A leucine on a loop of the target, with a phenylalanine beside it, is the landmark of this binding site. The target is a cyclic nucleotide-binding domain protein from Eubacteriales, and its partner is a 63-residue minibinder with three helices. Every structure and outcome here is computed, and none is measured.

Target sequence: MKPEYAMLQSTALFHGVEEQDREAIINCLNSGVREYSKNQIVLLAGEPVEWIGVVLSGRVQVVREDLFGGRSIVAEFSAGEIFGESLACAQIRQSPVSVIASTDCRVMRLSAEKLLSPCPAMCGHHATLLRNMMHLLAEKNVYLNRKMEILSQKSTRDKVLAYLGEQARRQGTMEPVIPFSREELADFLCVNRSALSKELGRMQQEQLIRFHRNRFILNPDKLQE

Starting binder: GPSRAEGIERFRSMHRYYAPEMGISAKLRRLFEEAIDNLAEDPDKDPADLENLANFFVAEFLF

Co-folded model of the target and the binder:
Amino acid sequence: MKPEYAMLQSTALFHGVEEQDREAIINCLNSGVREYSKNQIVLLAGEPVEWIGVVLSGRVQVVREDLFGGRSIVAEFSAGEIFGESLACAQIRQSPVSVIASTDCRVMRLSAEKLLSPCPAMCGHHATLLRNMMHLLAEKNVYLNRKMEILSQKSTRDKVLAYLGEQARRQGTMEPVIPFSREELADFLCVNRSALSKELGRMQQEQLIRFHRNRFILNPDKLQE
Amino acid sequence: GPSRAEGIERFRSMHRYYAPEMGISAKLRRLFEEAIDNLAEDPDKDPADLENLANFFVAEFLF
């Protein structure tokens, strides 16, 4: 097995793909390895997304033009990581992002068309990849439904209550411990960090909640529907 | 640079263009429209809050 193929074994896309099948699958999907110097464009916004990228060495950054004309970095990928699978599998004709080499890098391109189309021999390893993709998309759909129920709330207070209520239900306690710092929680709720801190203080003063670090105590008697 | 109102319309356009192509459910598309509307209805909201939501859309729904 080529050394560069080994790094794909740890990805969710190749989960459960047996070792004897991996090289054949990668050889079927591989549509080339490209080398990039720092700051070269790997994928240009507005172009069709026809391949999934595997970073073989170096790093790439995903960037977009933000709503106000500036530049926003969406993600970064390093050696052994895969990028662009959602766009490529959706067969997006106009990429919403550019991908830029943030160092000298090498990127393997995996054909999205060949990933999505069963091979004529109807081999089982294509079915495994498709099943893995369906599982990945289903997990993302569940996560996004939960998060959007929270983010669609009008006020910072209502977002916090929706989030803490969900955590209380998941953990089976009115005293949930959350997996976020305040900065991470503000980012998760898409609110200003300072505004979040002020609102938590008000909610505690009103005895709707108590908190210490990442531990919260919900007061059901004070909370309304 | 673009105004706050122009930023909101850019976000709506981006969401409405890409969400169907990505197969995002009608329920999720409605929830996203509500989130955008809530930000649009509060003129004192920091433009960074709008950008944070747009970055979340691109990072989680599109990429």

In the starting model, binder helices 1 and 3 gather around that leucine, target L67, while helices 2 and 3 lie against the target helix bearing L144 and M148. Each round changes the incumbent, the best binder design so far, and compares the variant with it.

## Round 1: V58D

Variant V58D has far lower predicted affinity for the target than the incumbent. V58, on helix 3, rests against target R64 and V74, whereas the variant finds no reliable binding position. Aspartate might seem a natural partner for arginine, but burying its charge beside a valine probably costs more than pairing could repay.

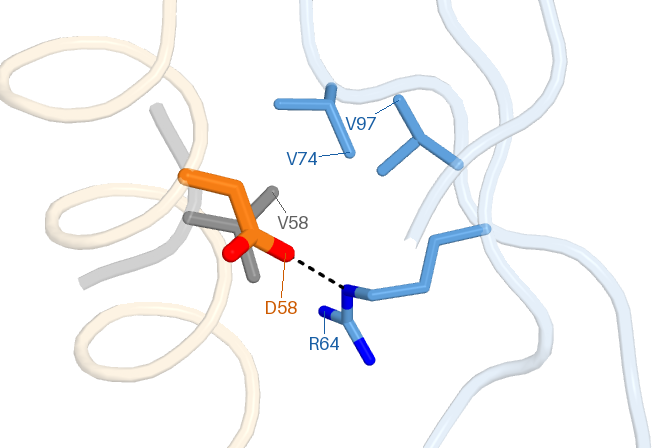
V58D is shown with the old side chain in gray, the new one in orange, and target R64, V74 and V97 in blue. Each close-up shows one of several predicted models, with close polar atoms joined by dashes; only those that persist from model to model count as bonds in the text.

## Round 2: Y18L

Scoring of Y18L against the target places it far below the incumbent. Y18, on helix 1, lies against target I92 and P96 and hydrogen-bonds to the backbone of target Q94. With leucine, the modelled complex becomes uncertain. Leucine is hydrophobic too, but it lacks the reach and the hydroxyl that this loop appears to need.

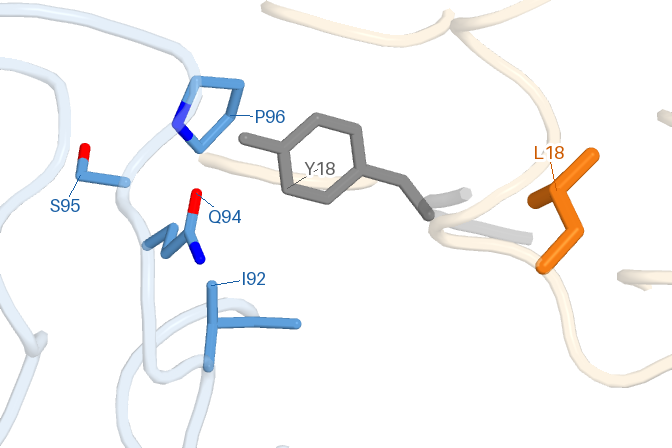
Y18L, laid onto the earlier design's pose, is shown with target I92, Q94, S95 and P96.

## Round 3: Y18R

If Y18R goes ahead, the incumbent is predicted to be much the better binder. Arginine offers length and hydrogen-bond donors, yet no convincing complex emerges. A flexible, charged side chain is probably a poor substitute for a ring against the nonpolar target residues I92 and P96.

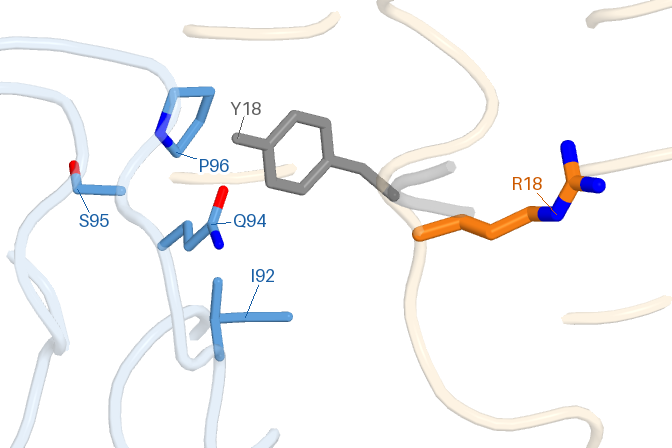
Y18R is shown with target I92, Q94, S95 and P96.

## Round 4: Y18F

If Y18F is tested, it is expected to come out far behind the incumbent. Only the hydroxyl is removed, yet the ring no longer keeps steady contact with the target. Despite some new packing elsewhere, binder R10 and F11 also lose contacts with target L67. The hydrogen bond to target Q94 seems to hold the ring in place.

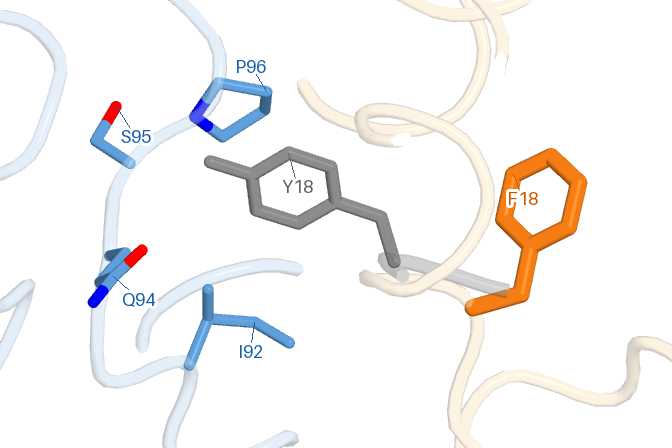
Y18F is shown with target I92, Q94, S95 and P96.

## Round 5: R4V, P47Q and N52I

The variant with R4V, P47Q and N52I has higher predicted affinity than the incumbent and replaces it. Position 4, on helix 1, only grazes target F68 before and after. On helix 3, Q47 leans on target F68 as proline does, and I52 extends its position's contact from target C190 to V191. Binder L50 and E51 also gain contact with target F68, while E41 loses its salt bridge to target K154. This round alone cannot divide the credit among the changes.

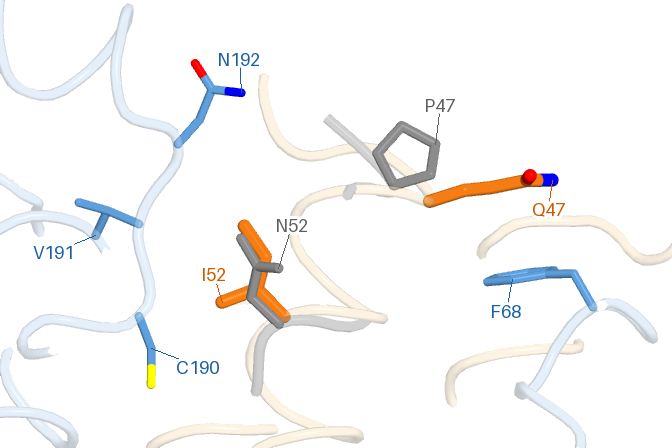
N52I and P47Q are shown with target F68, C190, V191 and N192.

## Round 6: A54K

Scoring places A54K far below the incumbent. The methyl group of A54, on helix 3, sits against target L67, and the lysine variant cannot be placed with confidence. There is probably too little room for a long side chain, and nearby target R64 may repel its charge.

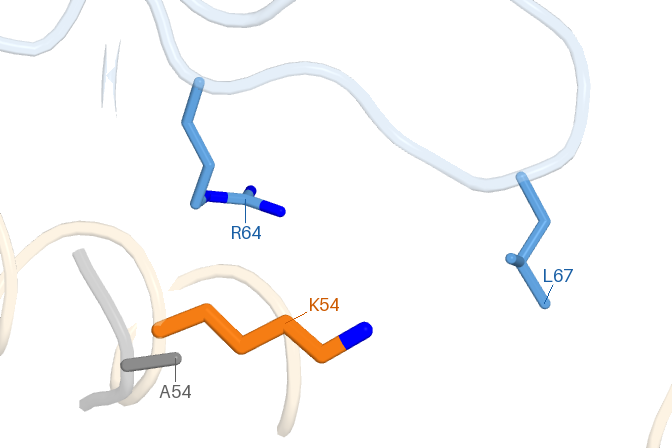
A54K is shown with target R64 and L67.

## Round 7: L62Y

If L62Y goes ahead, the incumbent is expected to remain the better binder by far. L62, at the end of helix 3, touches target P96. Tyrosine keeps that contact and reaches target L87, but binder N38 loses its hydrogen bond to the backbone of target Q153. The larger ring may nudge the binder out of position, so an added contact need not mean a better fit.

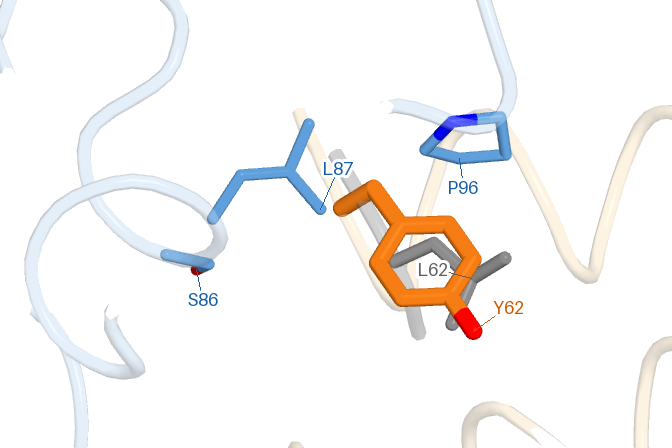
L62Y is shown with target S86, L87 and P96.

## Round 8: I52N

If I52N is tested, it is predicted to come out ahead of the incumbent, and it is carried forward. Isoleucine's packing against target C190 and V191 gives way to contact with target C190 and D187, including a hydrogen bond to the aspartate. An amide plausibly suits this partly polar spot. Binder D46 also gains a hydrogen bond to target N192.

Since this restores the starting residue, the remaining advantage over the start belongs to R4V, P47Q or both.

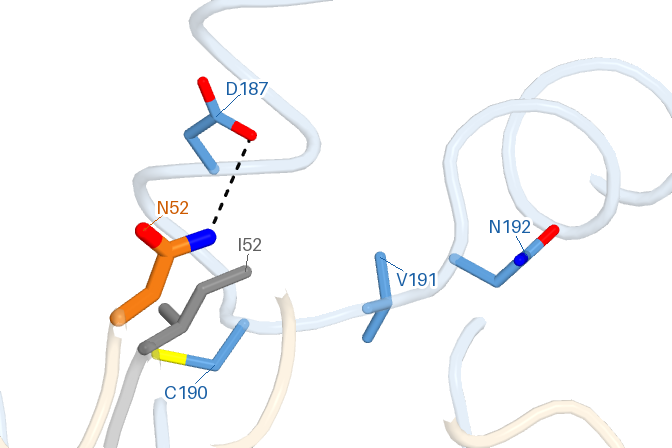
I52N is shown with target D187, C190, V191 and N192.

## Round 9: R10A

Variant R10A has far lower computed affinity than the incumbent. R10, on helix 1, both lies against target L67 and hydrogen-bonds to its backbone. Alanine still touches the leucine but cannot make the bond, and binder F11 and A54 lose their contacts with it. The arginine appears to hold the target loop where other residues can reach it.

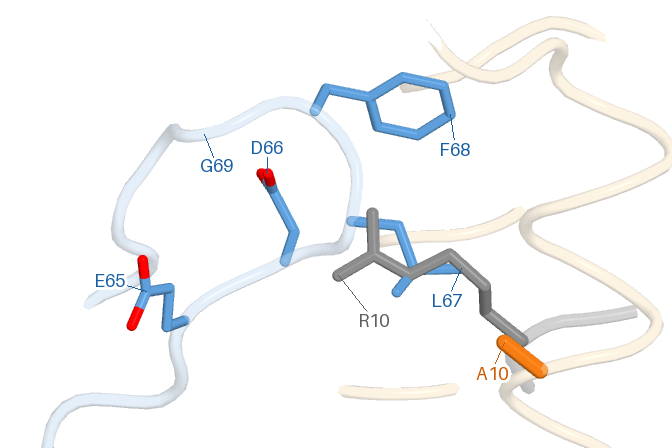
R10A is shown with target E65, D66, L67, F68 and G69.

## Round 10: Q47I

Scoring of Q47I against the target places it below the incumbent. Both side chains meet target F68 from the start of helix 3, and the contact that disappears is a distant one, between binder A59 and target V74. The local contacts do not explain the drop.

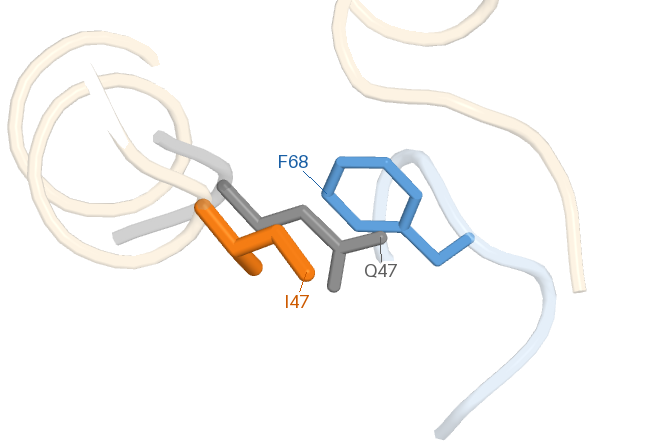
Q47I is shown with target F68.

## Round 11: V4S, L53S and A54F

If V4S, L53S and A54F go ahead, the incumbent is predicted to bind far better than the variant. In the incumbent, V4 skims target F68, L53 rests on target C190 and A54 meets target L67. The variant has no dependable binding position. Crowding at position 54 would agree with the A54K result, but either serine could also contribute.

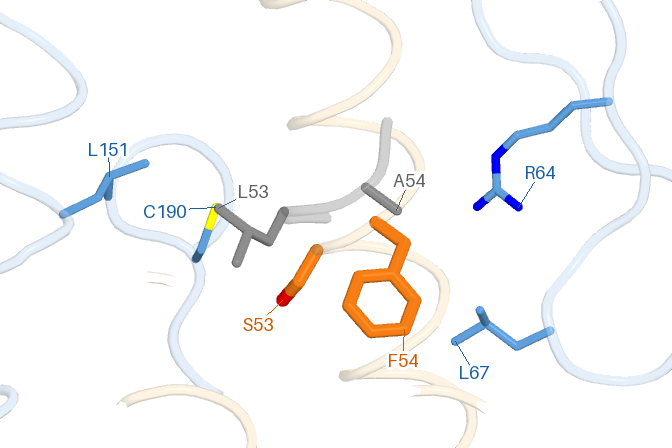
A54F and L53S are shown with target R64, L67, L151 and C190.

## Round 12: Y18T

If Y18T is tested, it is expected to finish behind the incumbent. Threonine has a hydroxyl but is probably too short to reach target Q94, and it makes no lasting target contact. Binder M22, a turn along the helix, also loses target S86 and A90. Together, the variants at position 18 suggest that both ring and hydroxyl matter.

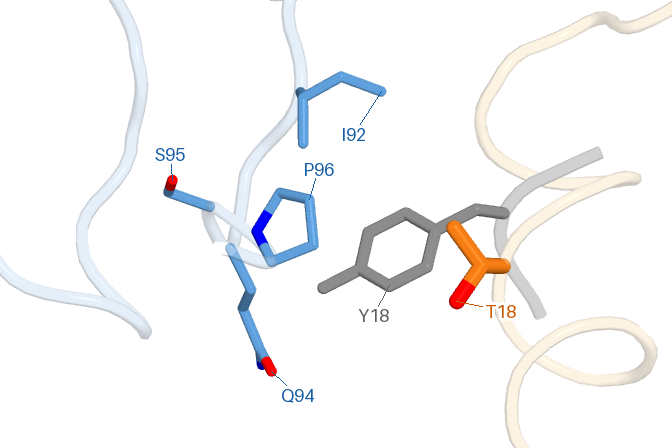
Y18T is shown with target I92, Q94, S95 and P96.

## Round 13: F32M

Variant F32M has higher modelled affinity than the incumbent and takes its place. Position 32, on helix 2, contacts target M148 with either side chain. The gains lie elsewhere: binder L28 meets target L144, F56 meets target Y143, and N55 hydrogen-bonds to target S72, although A59 leaves target V74. Flexible methionine may let the helices settle together more easily than a rigid ring does.

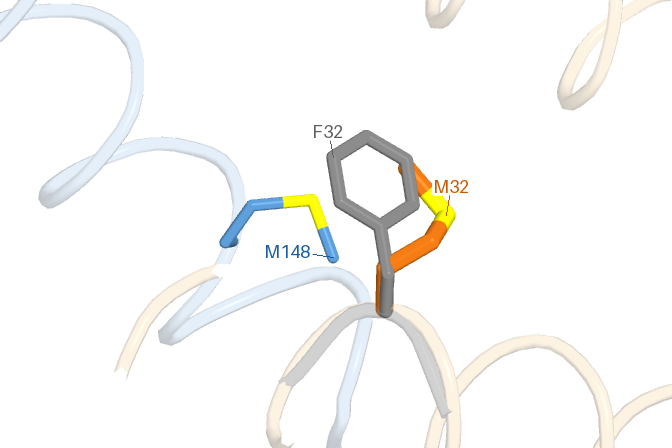
F32M is shown with target M148.

## Round 14: R10E, D44S and L62F

Scoring places the combination of R10E, D44S and L62F far below the incumbent. E10 touches target L67 without arginine's hydrogen bond to its backbone. In the loop before helix 3, S44 gives up aspartate's contact with target A195. F62 reaches target L87 as well as P96, much as tyrosine does. The changes at 10 and 62 both echo earlier setbacks, but their shares cannot be separated.

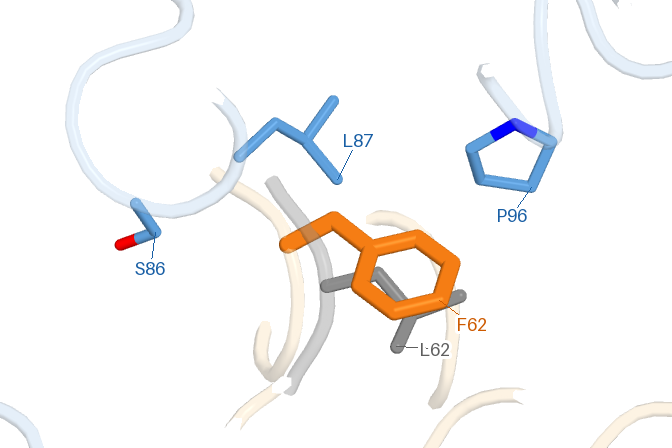
L62F is shown with target S86, L87 and P96.

## Round 15: L31I

If L31I goes ahead, the incumbent is predicted to be the far stronger binder. Both isomers contact target M148 and S152 from helix 2. However, binder K27 loses its salt bridge to target E149, and L28 loses target L144 and N145. Isoleucine branches closer to the backbone, which may disturb how this stretch lies along the target helix.

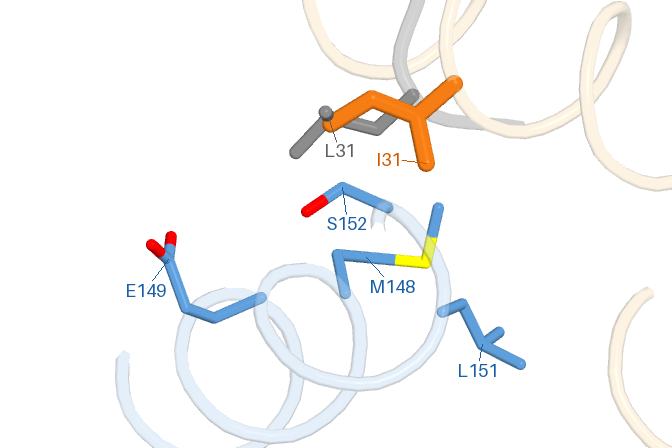
L31I is shown with target M148, E149, L151 and S152.

## Round 16: R10E, D49E and F56R

If R10E, D49E and F56R are tested together, the variant is expected to trail the incumbent by a wide margin. No trustworthy complex is predicted. In the incumbent, R10 holds target L67, D49 lies along target C190 to N192, and F56, on helix 3, nestles among target Y143, L144, K147, M148 and L151. Arginine would put a charge into that largely hydrophobic patch, beside a lysine. This is a plausible cause, though the other changes may add to it.

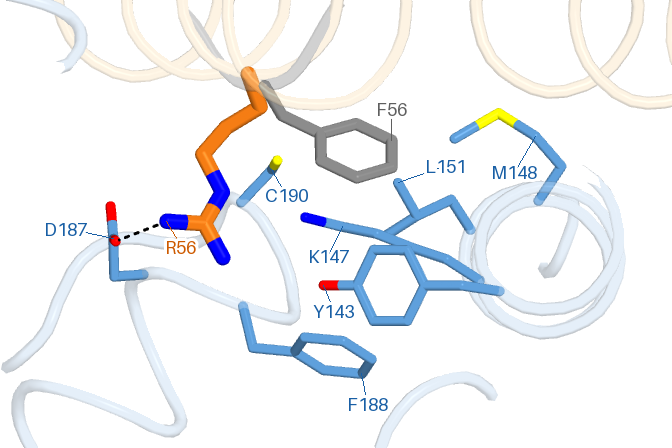
F56R is shown with target Y143, K147, M148, L151, D187, F188 and C190.

## Round 17: A54G

Variant A54G has far lower predicted affinity than the incumbent. Without its methyl group, position 54 loses target L67 and only brushes target R64. Binder F11 slips off the same leucine. Glycine probably leaves a gap and may loosen helix 3. Since lysine also fares poorly, the space seems sized for alanine.

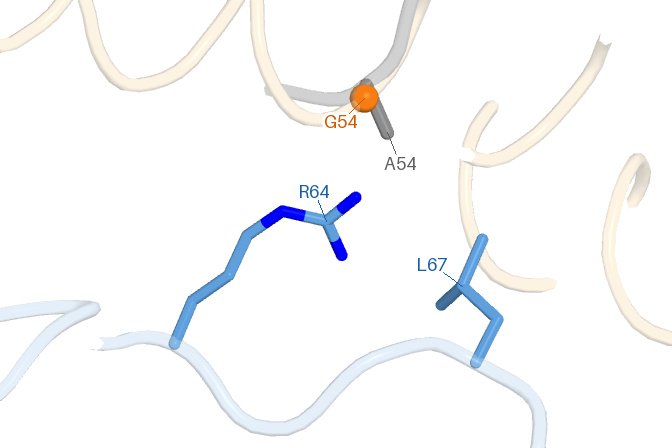
A54G is shown with target R64 and L67.

## Round 18: D49A

Scoring of D49A against the target places it above the incumbent, and the change is kept. D49, early in helix 3, touches target C190, V191 and N192 and hydrogen-bonds to the backbone of the last. Alanine retains only target V191. Binder D46 gains packing against target N192, while N55 loses a hydrogen bond to target R64.

The contacts alone do not explain the gain. Alanine favors helices, and it may spare the cost of stripping water from a carboxylate.

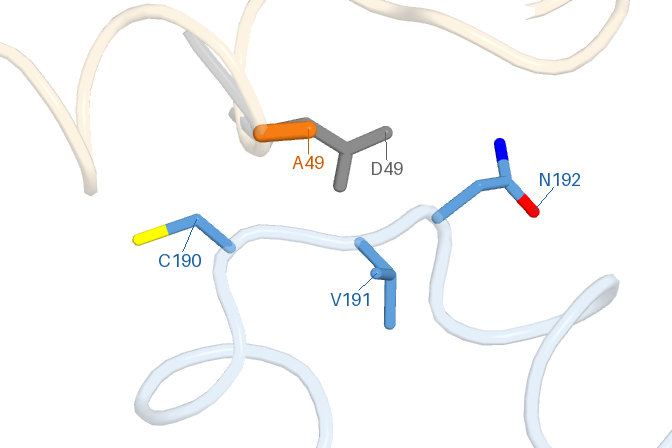
D49A is shown with target C190, V191 and N192.

## The resulting design

The best design overall carries R4V, P47Q, F32M and D49A. It ranks far above the start, and its interface is predicted with confidence.

Final binder: GPSVAEGIERFRSMHRYYAPEMGISAKLRRLMEEAIDNLAEDPDKDQAALENLANFFVAEFLF

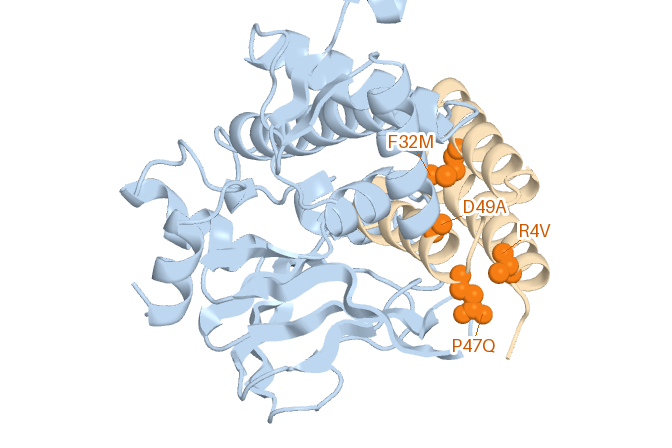
The whole final complex is shown with the target in pale blue, the binder in pale orange, and the side chains that differ from the start as orange spheres.

## What this target wants

Around target L67, the predictions favor an arginine at binder position 10 to bond with the loop's backbone and an alanine at 54 to fit against the leucine. By target I92, Q94 and P96, they favor tyrosine at 18, with both ring and hydroxyl.

Along the target helix bearing M148, they favor a hydrophobic binder face made of L28, L31, M32, F56 and F61, with leucine preferred to isoleucine at 31 and methionine to phenylalanine at 32. Modest aliphatic side chains suit 58 and 62. Binder F63 occupies a hydrophobic pocket lined by target residues including F77 and F83, though, like L28 and F61, it is never varied. Early in helix 3, the preferred residues are glutamine at 47, alanine at 49 and asparagine at 52.

The predictions disfavor aspartate at 58, and probably a charge at 56 as well. They also weigh against aromatic bulk at 62, growing or shrinking position 54, and giving up the hydrogen bonds that R10 and Y18 make to the target's backbone.